Editing a minibinder against a kinesin light chain

The target was a kinesin light chain from the leotiomyceta fungi, possibly a single domain of the protein. Its binding site lay mostly on helices and mixed polar side chains, especially asparagines, with aromatic and aliphatic ones.

Target sequence: METRKRVLGEEHPDTLSSVDNLVSTFLNQGRWKEAEGLGVQVMETRKRVLGEEHPSTLTSMANLASTFWNQGRWKEAEELGVQVMETRRRVVGEEHPDTLNSMNNLAFTLNSQGRDEEAILLQKKCFRLRKQVLGPQHPYTISSLGVLNEWLPENMGISV

The 70-residue starting binder: MRSFIFLFQDPNGEFNWQPIRADDGDDPDEIRREAYRPLERIRRYDRSDSDDDDDSDDSEFRILGIRRIR

Predicted structure:
Amino acid sequence: METRKRVLGEEHPDTLSSVDNLVSTFLNQGRWKEAEGLGVQVMETRKRVLGEEHPSTLTSMANLASTFWNQGRWKEAEELGVQVMETRRRVVGEEHPDTLNSMNNLAFTLNSQGRDEEAILLQKKCFRLRKQVLGPQHPYTISSLGVLNEWLPENMGISV
Amino acid sequence: MRSFIFLFQDPNGEFNWQPIRADDGDDPDEIRREAYRPLERIRRYDRSDSDDDDDSDDSEFRILGIRRIR
């Protein structure tokens, strides 16, 4: 009869969801470092309680990667982003919308590091799959195309 | 016209990136209004097989940050 019951209560899904709401509130207020602190805590707890490949754990990792990106910490964002994308590809498949969101987010991280060719290739794959899975009119498909047109050099014949 | 990228939280709690363009990129209220257009479309595509109206489901979507990209 111990402190373990109290620790398990703090790891309850409802408690973790309340922390997620705080993370979102901090992000909305531009408080990236405070959001990071809670985001790390939620991610680590979910890894232990639900497992590293659980959808909620992967969402926590993806959100932390986005938080790093906004702080200019491209390498840390990439490390988590690759892990999330590769895990999703394996667990839910390459064409799953969550996997495609991971591709999109990783492409932005690569682009921020000046790795333009890698970012373009990944976004092309993301666009192709989004068009196939979600349809050509889906907002995410249109978003990927718009990003590609922004990243591709004007002299590549895109405007023809 | 100016291009921006914004971070929003979708209904599953995941942060997503969405580009937007605004003709007057110096007006914060216009930029937010332009960001809500694609969010509204995304909400409709993410609806859970709604047989009902979707007009009363005002935004659980939250804009978490906006950055200019060019």
């Amino acid at each position: 009869m111990e402190t373990r019951k109290r620790v398990l209560g703090e790891e309850h899904p409802d408690t973790l969801s309340s922390v997620d709401n705080l993370v979102s509130t901090f992000l909305n207020q531009g408080r990236w470092k405070e959001a990071e602190g809670l985001g790390v805590q939620v991610m680590e707890t979910r890894k232990r309680v639900l497992g590293e490949e659980h959808p909620s754990t992967l969402t926590s990792m993806a959100n932390l990667a986005s938080t790093f990106w906004n702080q200019g910490r491209w390498k840390e964002a990439e490390e988590l982003g690759v892990q999330v994308m590769e895990t999703r590809r394996r667990v839910v498949g390459e064409e799953h919308p969550d996997t495609l969101n991971s591709m999109n987010n990783l492409a932005f991280t690569l682009n921020s590091q000046g790795r333009d060719e890698e970012a373009i290739l990944l976004q092309k794959k993301c666009f192709r799959l989004r068009k196939q899975v979600l349809g050509p009119q889906h907002p995410y498909t249109i978003s990927s195309l718009g990003v590609l047109n922004e990243w591709l050099p004007e002299n590549m014949g895109i405007s023809v | 016209m100016r291009s921006f990228i914004f971070l929003f939280q979708d209904p599953n709690g995941e942060f997503n990136w969405q580009p937007i363009r605004a003709d007057d990129g110096d007006d914060p209220d216009e930029i937010r209004r332009e960001a809500y257009r694609p969010l509204e479309r995304i909400r409709r595509y993410d609806r859970s097989d709604s047989d009902d109206d979707d007009d009363s489901d005002d935004s659980e979507f939250r804009i978490l940050g906006i950055r200019r990209i060019r």

All structures and binding effects described here came from calculation, not experiment.

At the start, the binder's second strand ran past target Asn63, Asn101 and Asn105, its first and third strands reached target Trp69, and its helix rested on target Pro139 and Tyr140. Each candidate was made from the baseline, the best design so far, and compared with it.

The first candidate changed isoleucine 5 to threonine and phenylalanine 8 to tyrosine. It ranked about the same, so the baseline stayed. Threonine packed against target Trp69 and Phe108 as isoleucine had, perhaps because both are branched near the backbone. The tyrosine gained a hydrogen bond to target Tyr140, and binder Gln18 gained one to target Ser143, with no net predicted benefit.

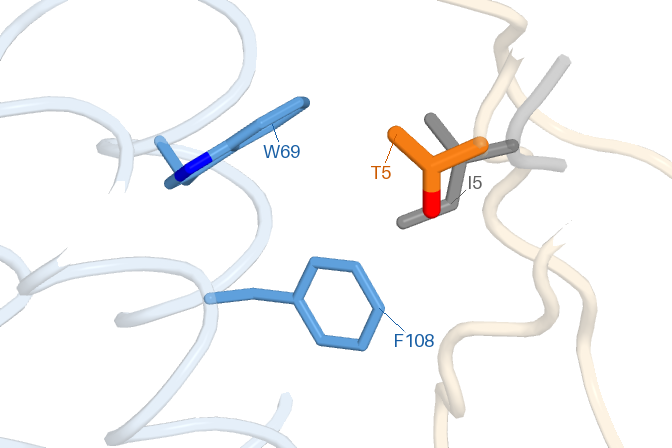
Isoleucine 5 to threonine beside target Trp69 and Phe108, with the old side chain gray, the new one orange and target residues blue. The close-ups each come from a single predicted structure, whose polar contacts are dashed; some don't hold up in repeat predictions, and the text doesn't count them.

Isoleucine 42 to leucine, together with glycine 65 to alanine, ranked better and became the baseline. In the binder's helix, leucine kept the packing on target Pro139 and Tyr140. In the third strand, alanine reached target Trp32, where glycine had made no lasting contact. The added methyl contact or leucine's greater liking for helices could have helped.

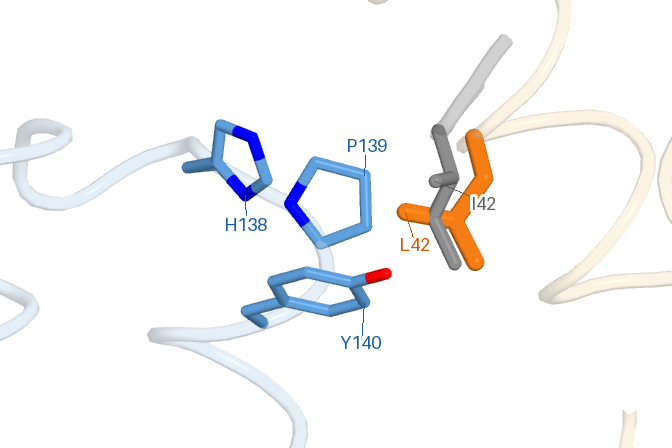
Isoleucine 42 to leucine near target His138, Pro139 and Tyr140.

For leucine 42 to glutamate with phenylalanine 61 to glycine, the predicted effect was negative, and the pair was dropped. The binder could not be placed reliably, so its new contacts were unknown. A charge probably suited the rings of target Pro139 and Tyr140 poorly, though removing the loop phenylalanine, which had only grazed Tyr140, might also have unsettled the binder.

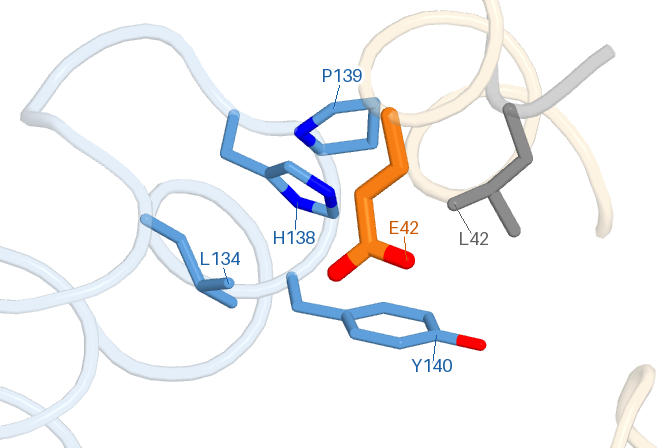
Leucine 42 to glutamate, laid onto the earlier pose, near target Pro139 and Tyr140.

The next candidate combined glutamine 9 to glutamate, glutamate 14 to glycine, arginine 21 to alanine and leucine 42 to glutamate. It ranked far worse and was discarded. No dependable pose emerged. In the baseline, binder Gln9 had hydrogen-bonded to target Ser24, while binder Glu14 and Arg21 had formed salt bridges with target Arg88 and Glu150. Losing both bridges while charging a hydrophobic position plausibly added up.

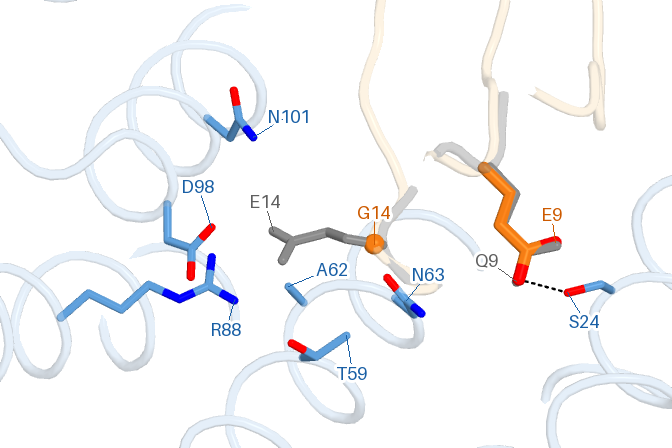
Glutamate 14 to glycine and glutamine 9 to glutamate, with target Ser24, Thr59 and Arg88.

Changing isoleucine 5 to proline and glutamate 14 to arginine was computed to be unfavorable, and the baseline held. Arginine formed a salt bridge with target Asp98, a like charge that had sat near the glutamate, but gave up the bridge to target Arg88 and a hydrogen bond to target Thr59. Proline still touched target Trp69 and Phe108, yet it lacks the backbone hydrogen that strands use for pairing. Either edit could have been costly.

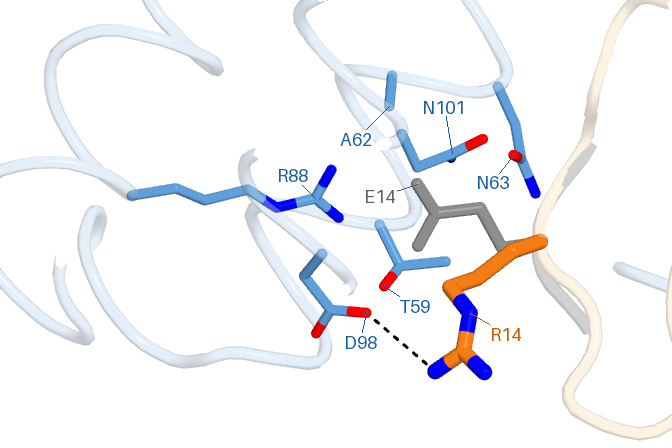
Glutamate 14 to arginine among target Thr59, Arg88 and Asp98.

Leucine 7 to tyrosine, glycine 13 to threonine, alanine 65 to leucine and arginine 70 to asparagine came together. The predicted effect was strongly negative, and none was kept. With the pose uncertain, crowding was only a guess: side chains grew at binder position 7 near target Leu27 and Ser66, at 65 against target Trp32, and at 13, whose backbone had bonded to target Asn63. The loop arginine had lacked any stable contact.

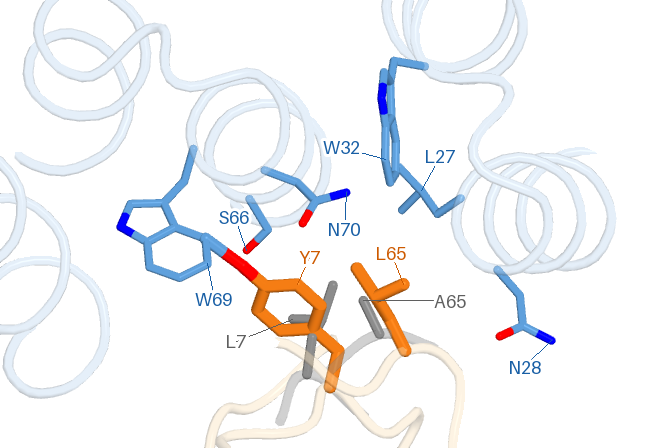
Leucine 7 to tyrosine and alanine 65 to leucine, with target Leu27, Trp32 and Ser66.

With glutamine 9 to arginine and tryptophan 17 to methionine, the design ranked better, and both edits were carried forward. Arginine moved the hydrogen bond at position 9 from target Ser24 to Asn21. Methionine kept tryptophan's packing on target Ser66, Trp69, Asn105 and Phe108, and its backbone now bonded to target Asn104 and Asn105. A slimmer, flexible side chain may have let the strand settle closer, although the arginine's share was unknown.

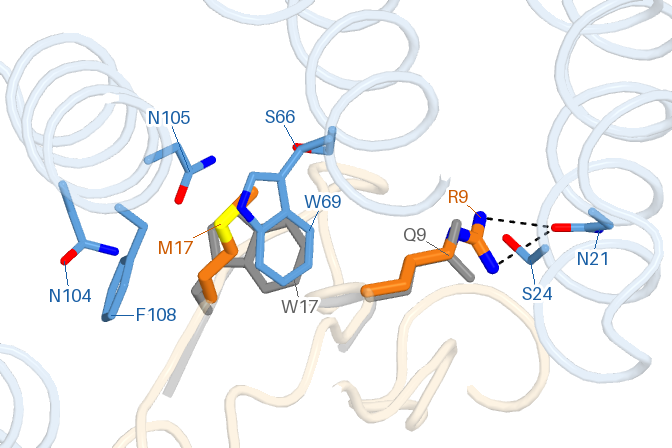
Tryptophan 17 to methionine and glutamine 9 to arginine, with target Asn21, Trp69, Asn104 and Asn105.

Glycine 13 to leucine plus phenylalanine 15 to serine ranked far worse and was set aside. The model gave no trustworthy placement. Both binder positions had made backbone hydrogen bonds to target Asn63, and the phenylalanine had also covered target Val23, Leu27 and Ser66. This was another large drop involving glycine 13, hinting at little room there, though the serine might have contributed.

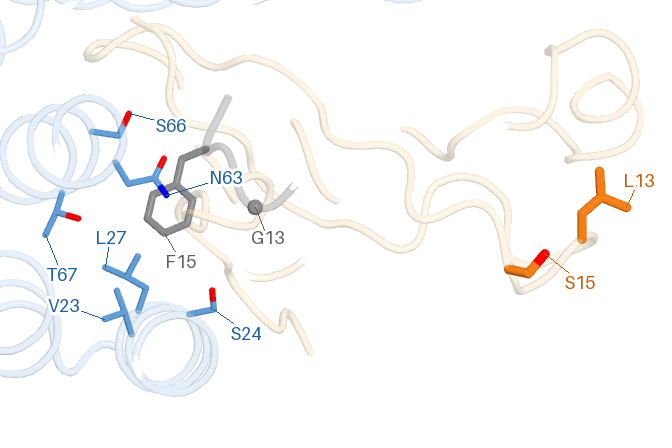
Phenylalanine 15 to serine and glycine 13 to leucine, laid onto the earlier pose, near target Leu27, Asn63 and Ser66.

A candidate carrying methionine 17 to glutamine and arginine 67 to asparagine was computed to be unfavorable and was not adopted. Glutamine kept the backbone bonds but lost packing on target Ser66, and put a polar amide beside aromatic rings. Asparagine hydrogen-bonded to target Asn70 but no longer lay against target Trp69, whose ring suits an arginine's long, positively charged side chain.

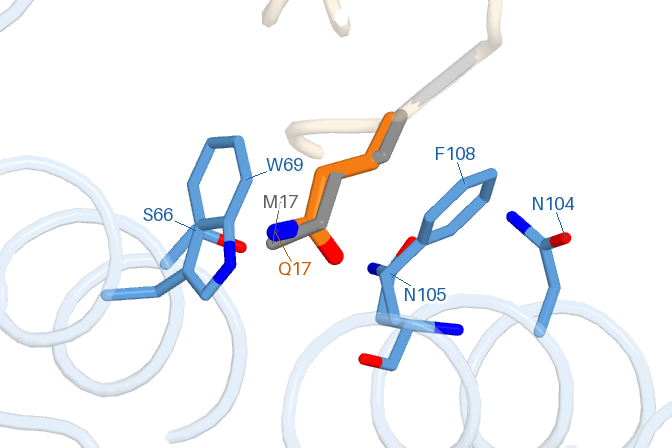
Methionine 17 to glutamine near target Ser66, Trp69 and Phe108.

On its own, methionine 17 to phenylalanine ranked worse, so methionine stayed. The ring packed on the same target residues, but the backbone bonds to target Asn104 and Asn105 disappeared, as did binder Asn16's packing on target Asn101. Tryptophan had lacked those backbone bonds too, suggesting that a rigid ring held the strand away.

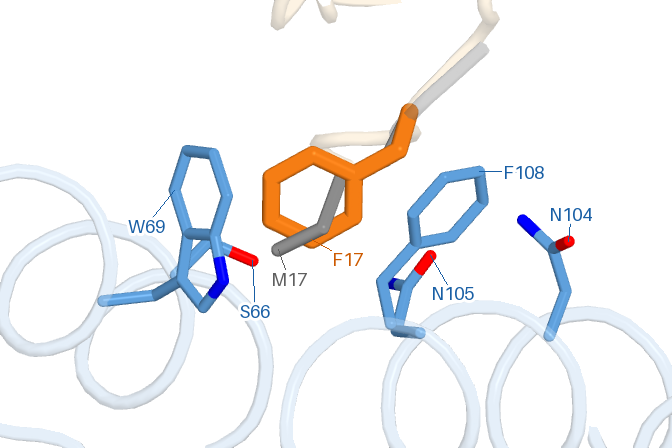
Methionine 17 to phenylalanine beside target Trp69, Asn104, Asn105 and Phe108.

The predicted effect of asparagine 16 to histidine was positive, giving a new baseline. Asparagine had simply rested on target Asn101, whereas histidine also hydrogen-bonded to it and packed on target Tyr140. Binder Glu14 and the backbone of binder Phe15 gained bonds to Asn101 as well. A polar ring apparently served both an amide and an aromatic neighbor, outweighing packing lost by binder Phe8 and Phe15.

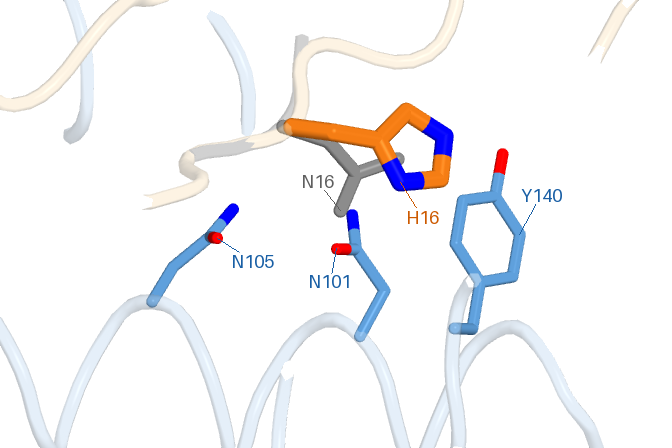
Asparagine 16 to histidine with target Asn101, Asn105 and Tyr140.

Phenylalanine 15 to leucine proved unfavorable in the calculation and was left behind. Leucine kept the backbone bonds to target Asn63, Asn101 and Asn105 but fell short of target Leu27, and binder Leu64 lost its backbone bond to target Asn28. Nothing new offset these losses, which may explain the decline.

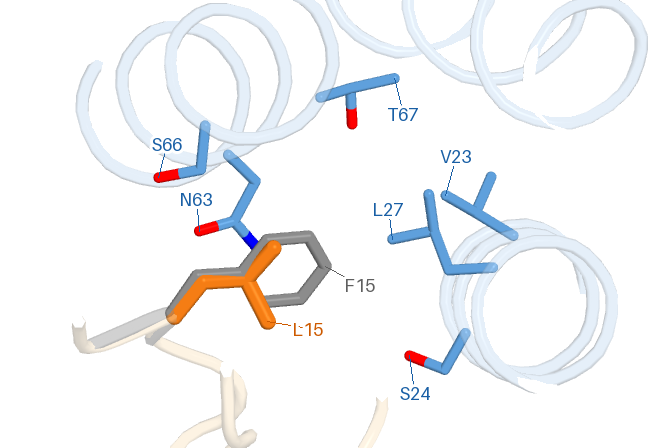
Phenylalanine 15 to leucine near target Leu27, Asn63 and Ser66.

Tyrosine 45 to leucine left the ranking essentially unchanged, and the baseline stood. This helix position kept its packing on target Pro139 but lost target His138, while binder Phe8 regained target Tyr140. The aromatic ring seemed dispensable here.

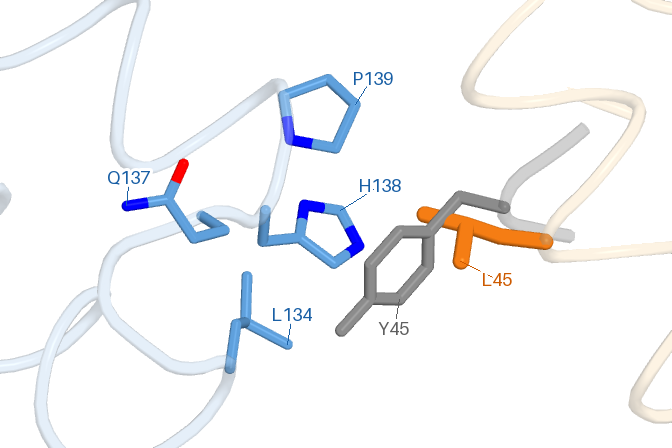
Tyrosine 45 to leucine beside target His138 and Pro139.

When methionine 17 to glutamine was paired with arginine 67 to glycine, the candidate ranked far worse and was rejected. Glutamine retained the backbone bonds and hydrogen-bonded to target Ser66, but glycine lost both the packing on target Trp69 and the bond to the backbone of target Asn70. The drop exceeded that of the pairing with asparagine 67, pointing to position 67, though the baselines differed.

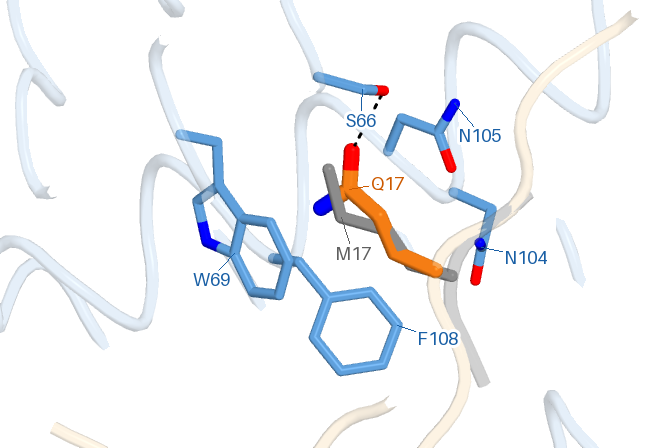
Methionine 17 to glutamine with target Ser66, Trp69, Asn105 and Phe108.

Another candidate joined phenylalanine 15 to aspartate, proline 19 to lysine, aspartate 26 to alanine and phenylalanine 61 to tyrosine. It ranked better and took over as baseline. Aspartate, like leucine before it, kept the backbone bonds and lost target Leu27, but it added a hydrogen bond to target Ser66. Proline had touched target Val147; lysine also reached target Phe108 and formed a salt bridge with target Glu150, while binder Arg21 lost its own. The loop positions 26 and 61 made little or no contact, and binder Arg9 and Leu64 each lost a hydrogen bond. No single edit could be credited.

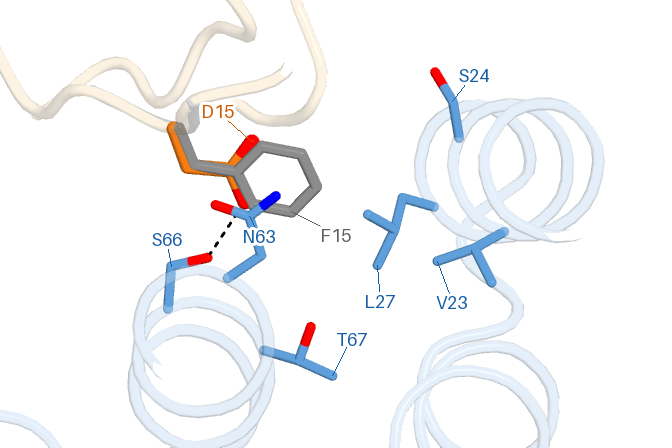
Phenylalanine 15 to aspartate near target Leu27, Asn63 and Ser66.

For lysine 19 to tyrosine with leucine 42 to glutamate, the computed effect was unfavorable, and neither was retained. Tyrosine packed on target Gly146 and Val147 and hydrogen-bonded to target Ser143 and Glu150, but the salt bridge and the Phe108 contact were gone. Glutamate left target Pro139 and Tyr140, only brushing His138. Every candidate with glutamate 42 declined, always alongside other edits.

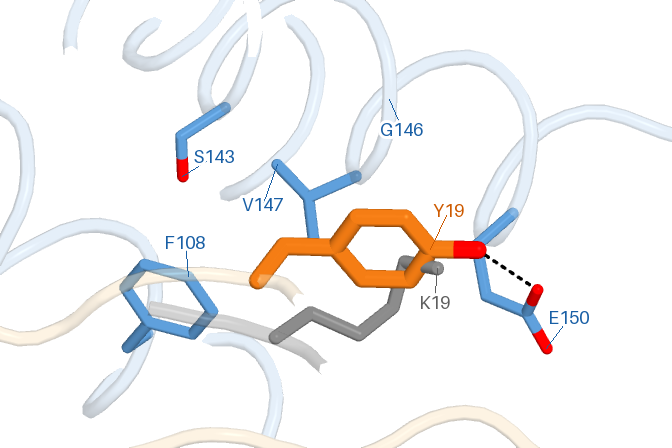
Lysine 19 to tyrosine with target Phe108, Ser143, Val147 and Glu150.

The best design overall carried Arg9, Asp15, His16, Met17, Lys19, Ala26, Leu42, Tyr61 and Ala65. It ranked far better than the start, and its interface was predicted with confidence.

Final sequence: MRSFIFLFRDPNGEDHMQKIRADDGADPDEIRREAYRPLERLRRYDRSDSDDDDDSDDSEYRILAIRRIR

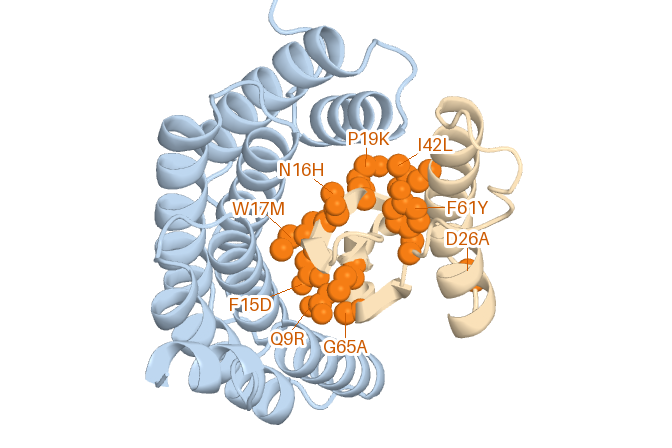
The final complex, with the target pale blue, the binder pale orange and side chains that differ from the start as orange spheres.

Against this target, the predictions favored a second strand whose backbone bonded to target Asn63, Asn101, Asn104 and Asn105. The clearest preferences were histidine at binder position 16 and flexible methionine rather than a ring at 17. Position 15 fared better with phenylalanine than leucine, but accepted aspartate, bonded to target Ser66, alongside other edits. Grouped edits also supported glycine at 13, glutamate at 14 facing target Arg88, lysine at 19 facing target Glu150, a hydrophobic residue at 42 on target Pro139 and Tyr140, and arginine at 67 over target Trp69. The predictions argued, less directly, against bulk at 13, a negative charge at 42 and a shortened side chain at 67.